# Side-chain changes in a minibinder against a bacterial secondary thiamine-phosphate synthase

The target is a bacterial secondary thiamine-phosphate synthase enzyme. The site comprises its N-terminal strand, the neighbouring sheet surface and adjoining loops.

Target sequence: MVTFHSTRLERTTTANISCDDISADLQAFVDATGIRNGLLVAAGQHTTTALVVNEAEERLLGDIERHFLALTPPDRPYAHNDLHLRPGIPADEPRNAHAHLIALKLGNHLTLPVVDGRLGLGRYQAVLLVELDGPRQRQVLLQLCGDGSGVGG

Starting binder, 92 residues: GDDDDDDDELAAMEEELERAQEELQQAMRDFVRIFQRNGGVFFAAAEADDDGTYEVDLNAEERAAFMRFMAALEEYQQARRRLRRFLRRRAR

The two are predicted to dock like this:
Amino acid sequence: MVTFHSTRLERTTTANISCDDISADLQAFVDATGIRNGLLVAAGQHTTTALVVNEAEERLLGDIERHFLALTPPDRPYAHNDLHLRPGIPADEPRNAHAHLIALKLGNHLTLPVVDGRLGLGRYQAVLLVELDGPRQRQVLLQLCGDGSGVGG
Amino acid sequence: GDDDDDDDELAAMEEELERAQEELQQAMRDFVRIFQRNGGVFFAAAEADDDGTYEVDLNAEERAAFMRFMAALEEYQQARRRLRRFLRRRAR
């Protein structure tokens, strides 16, 4: 038997595209569980967000946004944006195909070790929640396992 | 004193730490891959929507991968502690 801890991290994003450093929230979860050595998974719950490890430096975050918008421009024709052809969508459904494509490239979950009670991040590494279709209410599922009962020994 | 011997020992400890870190990363990826492939709890997140603690009964393959991960983590911790202790002594 291995003990798992789970929680949902809530975020209200305020911009169309943003990177939010959630490293402190992940560490707070680790602290709350008392796990010293183990593994944390962070899983995004949305198709237009991403989770990445990078440097949380203001100018770099701006460069990241510009880079992906240049690769996948929002004003290009995308079939997903043909809203009149999509049944059952909300009246306020945005034209956001670019956000889905960018999220697909970046990825939506991370796996990190926990070492001596701390997330295994390098000095310049932060866990960033990337919003690509904001503002919105967003969730990240956090699951942690480690010094668990029921593992042989 | 024996700075050349200390430099050789430091280099060996750094190599050991790097190797342990690489093995830790591999063992972590292996456990997650095996656990997810078998329909593990990570993909059932919507059903575990409460904050909570729960027990998982790992099958033999999953348990072996988890044990390898925990062993690699311990080796990494030991390599880190050895290097940290060495640097403290060298600094006096």

The binder pairs a short strand with the target's N-terminal strand and lays two helices against the patch around target Leu39, Pro113 and Val115. All structures and binding outcomes are computed, and none has been tested by experiment. Mutations are always in the binder, and each mutant is built on and compared with the baseline, the best design so far.

## 1. Gln25Lys + Phe69Glu

Gln25Lys + Phe69Glu greatly reduces predicted binding, and no reliable complex emerges. Binder Phe69 rests on target Gly38 and Leu39, whereas binder Gln25 has no stable contact. Placing a carboxylate on that nonpolar patch is the likelier cause, although the mutations are not separated.

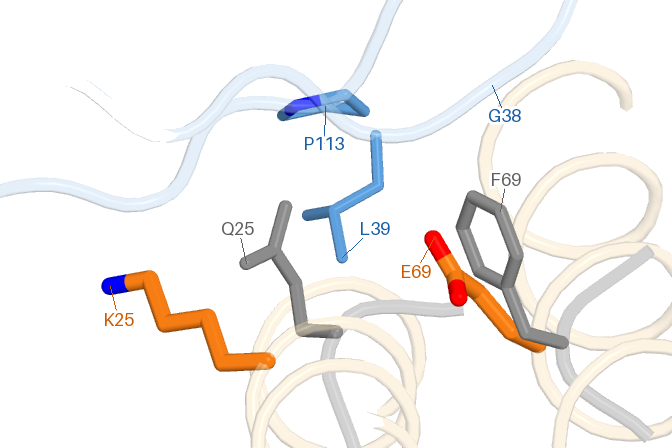
Phe69Glu and Gln25Lys near target Gly38, Leu39 and Pro113, with old side chains gray, new ones orange and target residues blue. Throughout, dashed lines are the polar contacts of just the one model drawn; a bond that most other predictions lack is treated as absent in the text.

## 2. Thr53Trp + Val56Glu

With Thr53Trp + Val56Glu, predicted binding is reduced. The tryptophan lies against target Thr3 and His5 but loses threonine's hydrogen bond to His5. The glutamate keeps the backbone pairing with target Val2, yet sets a charge against target Phe4, which may be the greater cost.

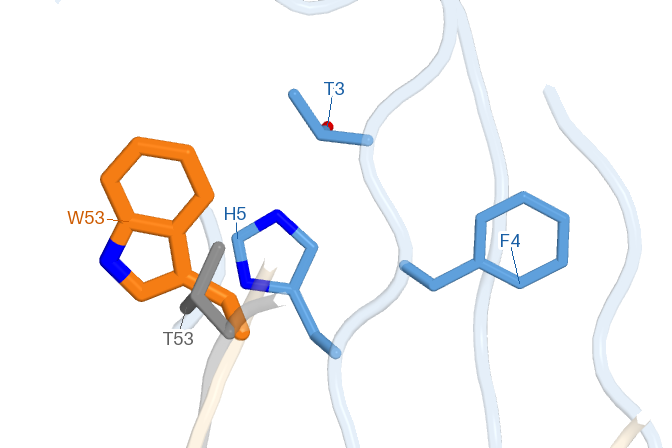
Thr53Trp beside target Thr3, Phe4 and His5.

## 3. Met28Phe + Val56Ile

Met28Phe + Val56Ile sharply reduces predicted binding, leaving the binder's placement uncertain. Binder Met28 spans target Leu39, Thr111, Leu112 and Pro113, and a rigid ring may not fit where flexible methionine does. The larger isoleucine could also crowd target Phe4.

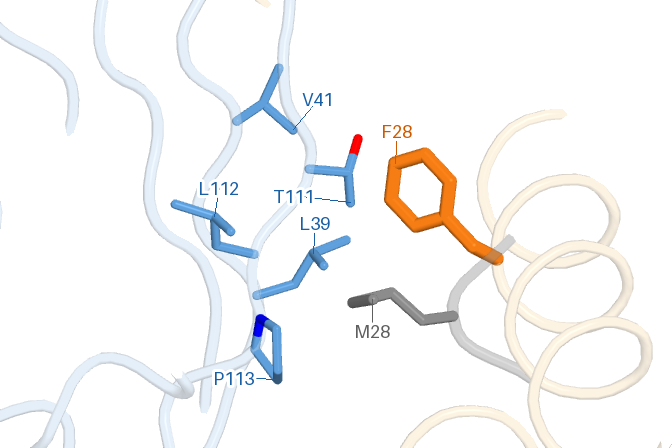
Met28Phe with target Leu39, Val41, Thr111, Leu112 and Pro113.

## 4. Met28Ile + Asp57Thr + Leu73Phe

For Met28Ile + Asp57Thr + Leu73Phe, predicted binding is heavily reduced, with no dependable model of the complex. Binder Met28 is again replaced, here by a β-branched residue. However, the changes at binder Asp57, against target Met1, and binder Leu73, against target Asn37 and Val115, could contribute.

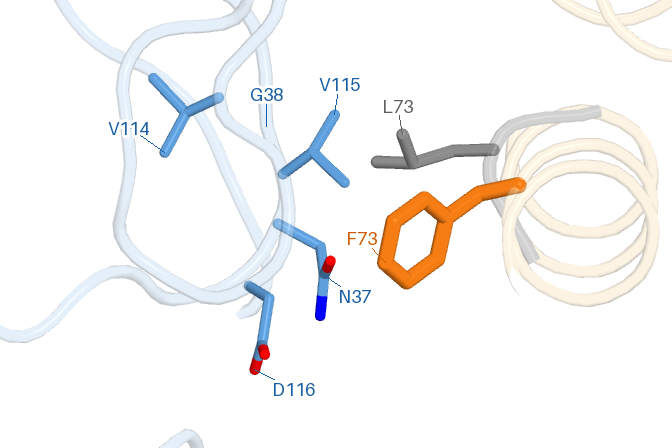
Leu73Phe near target Asn37, Gly38, Val114, Val115 and Asp116.

## 5. Leu24Met + Leu58Ile + Leu73Arg

Leu24Met + Leu58Ile + Leu73Arg leaves predicted binding essentially unchanged. The methionine reaches target Pro113 and Val115, the isoleucine stays on target Val2, and the arginine adds a hydrogen bond to target Asn37. Binder Gln77 loses its own bond to Asn37, and binder Arg80 its salt bridge to target Asp116, so gains and losses may cancel. The starting design remains the baseline.

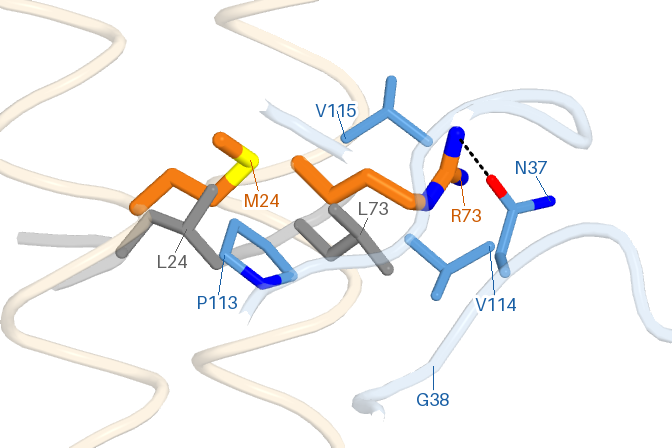
Leu73Arg and Leu24Met with target Asn37, Gly38, Pro113, Val114 and Val115.

## 6. Met28Leu + Phe42Glu

Met28Leu + Phe42Glu causes a large reduction in predicted binding, and the binder cannot be placed reliably. Binder Phe42 covers target Phe4, Val41 and Gln143, a largely nonpolar surface ill suited to glutamate. Every Met28 replacement has now accompanied a severe loss, though never as a lone mutation.

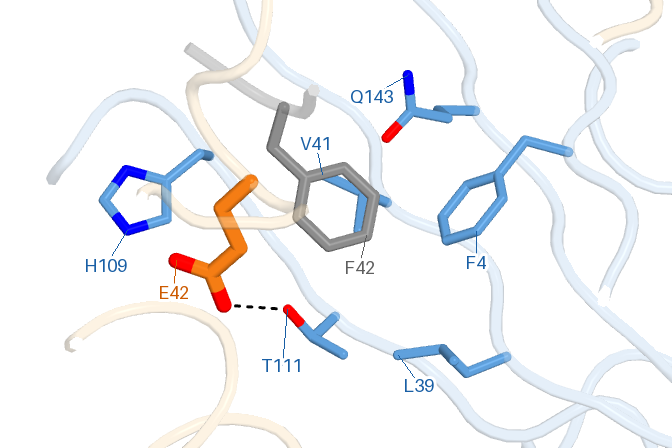
Phe42Glu among target Phe4, Leu39, Val41, His109, Thr111 and Gln143.

## 7. Phe66Tyr

Phe66Tyr improves predicted binding and becomes the baseline. Both rings sit against target Val2, and no new contact explains the gain. The hydroxyl may suit a partly exposed position while the ring preserves the nonpolar packing.

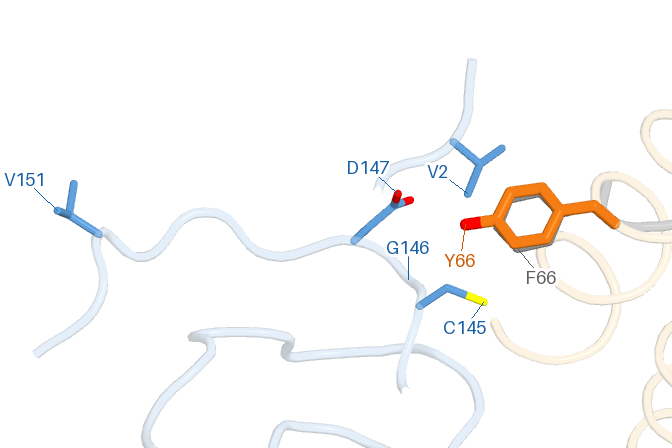
Phe66Tyr with target Val2, Cys145, Gly146, Asp147 and Val151.

## 8. Asp49Val + Leu73Val + Gln77Ser

With Asp49Val + Leu73Val + Gln77Ser, predicted binding is improved, and all three are carried forward. Binder Val73 touches target Asn37 and Val115, where the leucine in this baseline reaches only Asn37. Binder Ser77 keeps the hydrogen bond to target Asp116 but not that to Asn37. Binder Val49 grazes target Ser6, Arg8 and Gln143, and neighbouring Asp50 gains a backbone hydrogen bond to that serine. Smaller side chains may let the helix seat better, but none is tested alone.

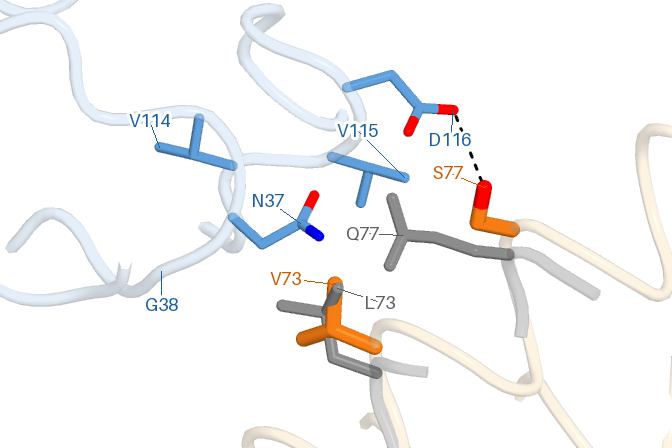
Leu73Val and Gln77Ser near target Asn37, Gly38, Val114, Val115 and Asp116.

## 9. Phe31Tyr + Ala45Met

Phe31Tyr + Ala45Met reduces predicted binding. The tyrosine still meets target Leu39, and the methionine only brushes target Gln143. Nearby, binder Phe35 loses contact with target Phe4, and binder Phe42 with target Leu39, suggesting that the added hydroxyl may disturb this aromatic cluster.

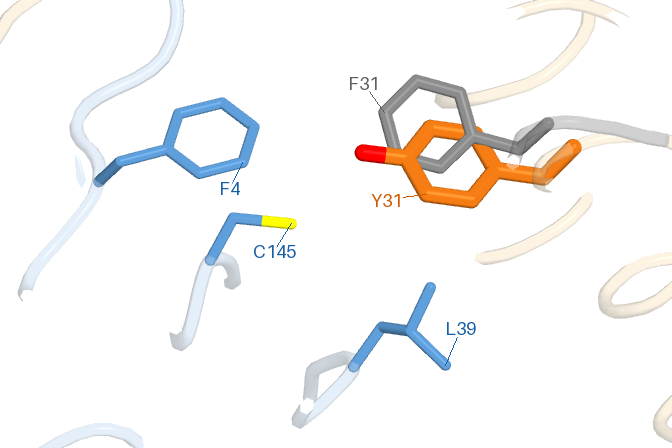
Phe31Tyr beside target Phe4, Leu39 and Cys145.

## 10. Leu24Asn + Phe31Leu + Thr53Ile + Tyr66Glu

Under Leu24Asn + Phe31Leu + Thr53Ile + Tyr66Glu, predicted binding is severely reduced, and no trustworthy arrangement is found. The original residues contact target Pro113, Leu39, His5 and Val2, respectively. Losing two rings and making two nonpolar contacts polar or charged probably removes too much hydrophobic surface.

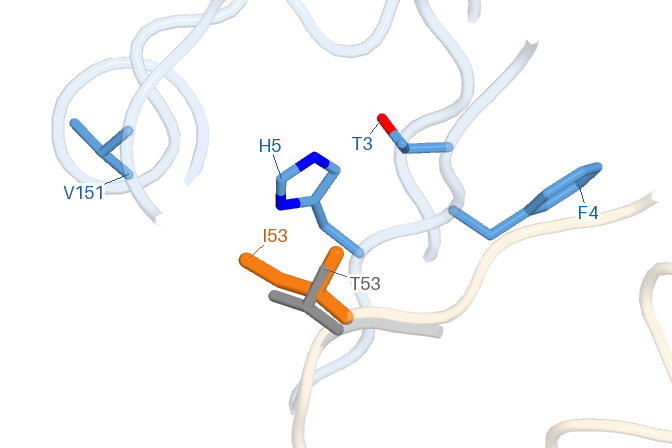
Thr53Ile with target Thr3, Phe4, His5 and Val151.

## 11. Phe43Tyr + Glu47Asp + Tyr54Ala + Glu55Asp

After Phe43Tyr + Glu47Asp + Tyr54Ala + Glu55Asp, predicted binding is about the same, so the baseline stands. Binder Tyr43 gains a hydrogen bond to target His109 but leaves target Val41. Binder Ala54 gives up the side-chain contacts with target Phe4 and Gln143 while keeping the backbone pairing, which may explain the tolerance. Binder Asp55 still hydrogen-bonds to target Thr3, and binder Asp47 stays peripheral.

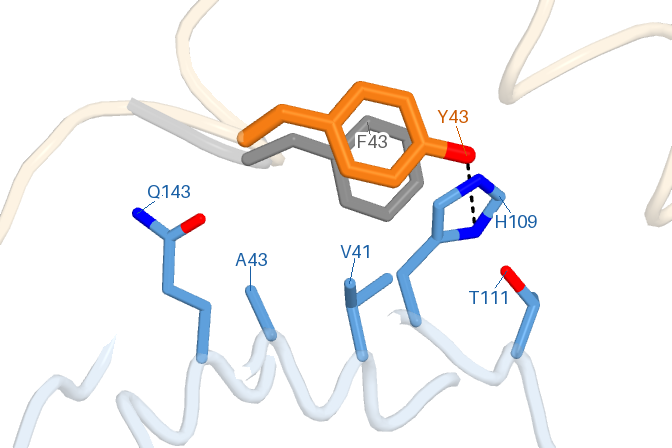
Phe43Tyr near target Val41, Ala43, His109, Thr111 and Gln143.

## 12. Gln25Phe + Thr53Val + Glu55Asp

Gln25Phe + Thr53Val + Glu55Asp has no appreciable effect on predicted binding and is not retained. The phenylalanine adds contact with target Pro113, while the valine stays against target His5 without threonine's hydrogen bond, which thus appears dispensable. The aspartate keeps its hold on target Met1 and Thr3.

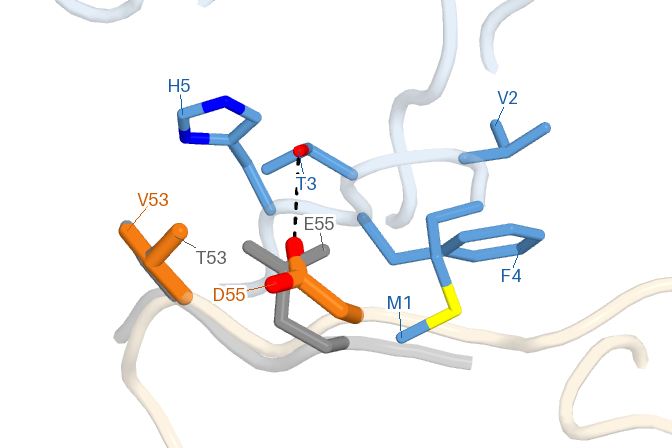
Glu55Asp and Thr53Val along target Met1, Val2, Thr3, Phe4 and His5.

## 13. Asp50Pro + Thr53Val

Asp50Pro + Thr53Val yields improved predicted binding and a new baseline. The valine again lies on target His5, and the proline retains the backbone hydrogen bond to target Ser6. Binder Gly52 and Ala44 gain backbone bonds to target Ser6 and Gln45, respectively, while binder Asp51 loses contacts with target Thr7 and Arg8. Since Thr53Val also appears in a neutral mutant, stiffening of the loop by proline is a plausible explanation.

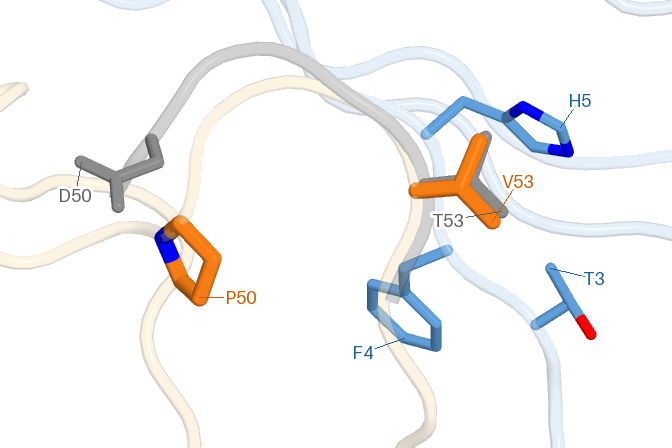
Thr53Val and Asp50Pro, with target Thr3, Phe4 and His5.

## 14. Ala44Gly + Asp51Glu + Glu55Asp + Arg81Asn

For Ala44Gly + Asp51Glu + Glu55Asp + Arg81Asn, predicted binding is improved, and all four enter the baseline. The contacts do not explain why. Binder Gly44 keeps the backbone bond to target Gln45, binder Asp55 keeps the bond to target Thr3, and binder Asn81 remains at the fringe of target Asp116. Binder Glu51 touches target Arg8 but lacks aspartate's salt bridge.

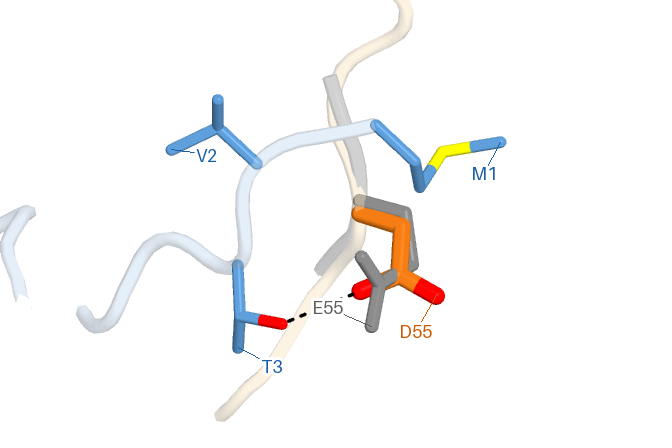
Glu55Asp beside target Met1, Val2 and Thr3.

## 15. Phe42Trp + Glu47Tyr

With Phe42Trp + Glu47Tyr, predicted binding is reduced. The tryptophan covers the same target residues, Phe4, Leu39, Val41 and Gln143, but loses the backbone hydrogen bond to Gln143, perhaps because its bulk displaces the loop. The tyrosine only skims target Arg8, which binder Glu51 no longer touches.

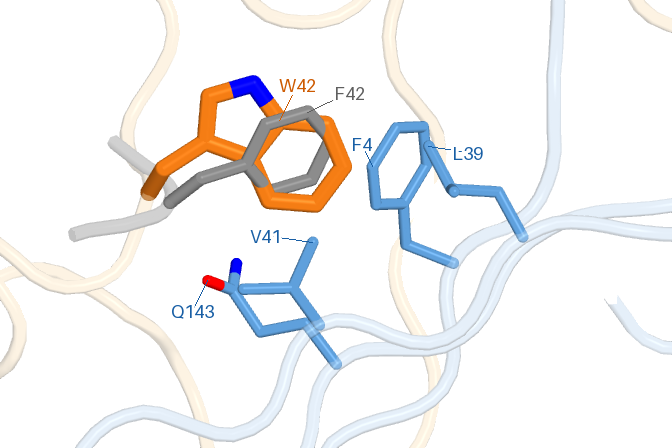
Phe42Trp against target Phe4, Leu39, Val41 and Gln143.

## 16. Phe42Arg + Ala45Val + Ala46Asp + Tyr54Thr

Phe42Arg + Ala45Val + Ala46Asp + Tyr54Thr greatly reduces predicted binding. The arginine abandons target Phe4, Leu39 and Val41, and the aspartate loses alanine's packing against target Arg8 and Leu141 and its backbone bond to target Gln45. The threonine keeps only the strand pairing, while the valine remains marginal. Because an earlier mutant tolerates losing binder Tyr54, the changes at binder positions 42 and 46 are the likelier causes.

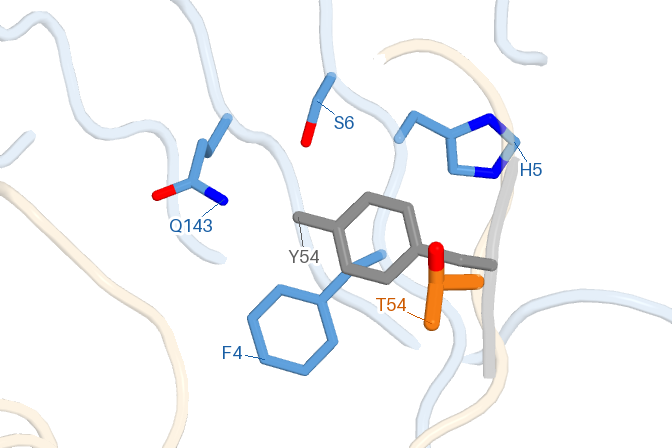
Tyr54Thr with target Phe4, His5, Ser6 and Gln143.

## What the target favors

The best design is mutant 14, whose interface is confidently modelled and whose predicted binding is greatly improved over the start.

Final binder: GDDDDDDDELAAMEEELERAQEELQQAMRDFVRIFQRNGGVFFGAAEAVPEGVYDVDLNAEERAAYMRFMAAVEEYSQARNRLRRFLRRRAR

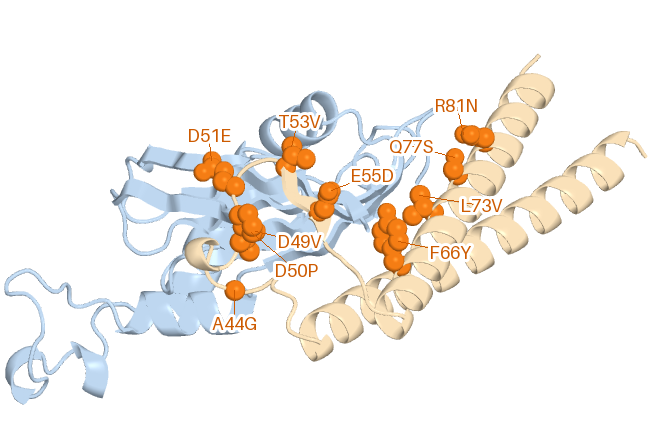
The final complex, with the target pale blue, the binder pale orange and side chains that differ from the start as orange spheres.

The predictions favor a nonpolar centre over target Phe4, Leu39, Val41 and Pro113, supplied by binder Met28, Phe31, Phe35, Phe42 and Phe69. Alongside it, binder residues 52 to 56 pair with target Val2, Phe4 and Ser6 through the backbone, and valine suits positions 53 and 56. Tyrosine at binder position 66, against target Val2, is the only gain isolated to one mutation.

At the edges, the favored binder has compact Val73 and Ser77 by target Val115 and Asp116, with binder Arg80 forming a salt bridge to that aspartate. Its loop, carrying Ala46, Val49 and Pro50, makes backbone hydrogen bonds to target Ser6, Arg8 and Gln45.

Although the evidence comes from combined mutations, the predictions argue against replacing binder Met28, enlarging or shrinking the rings at positions 31 and 42, and placing charge at positions 42, 56, 66 or 69.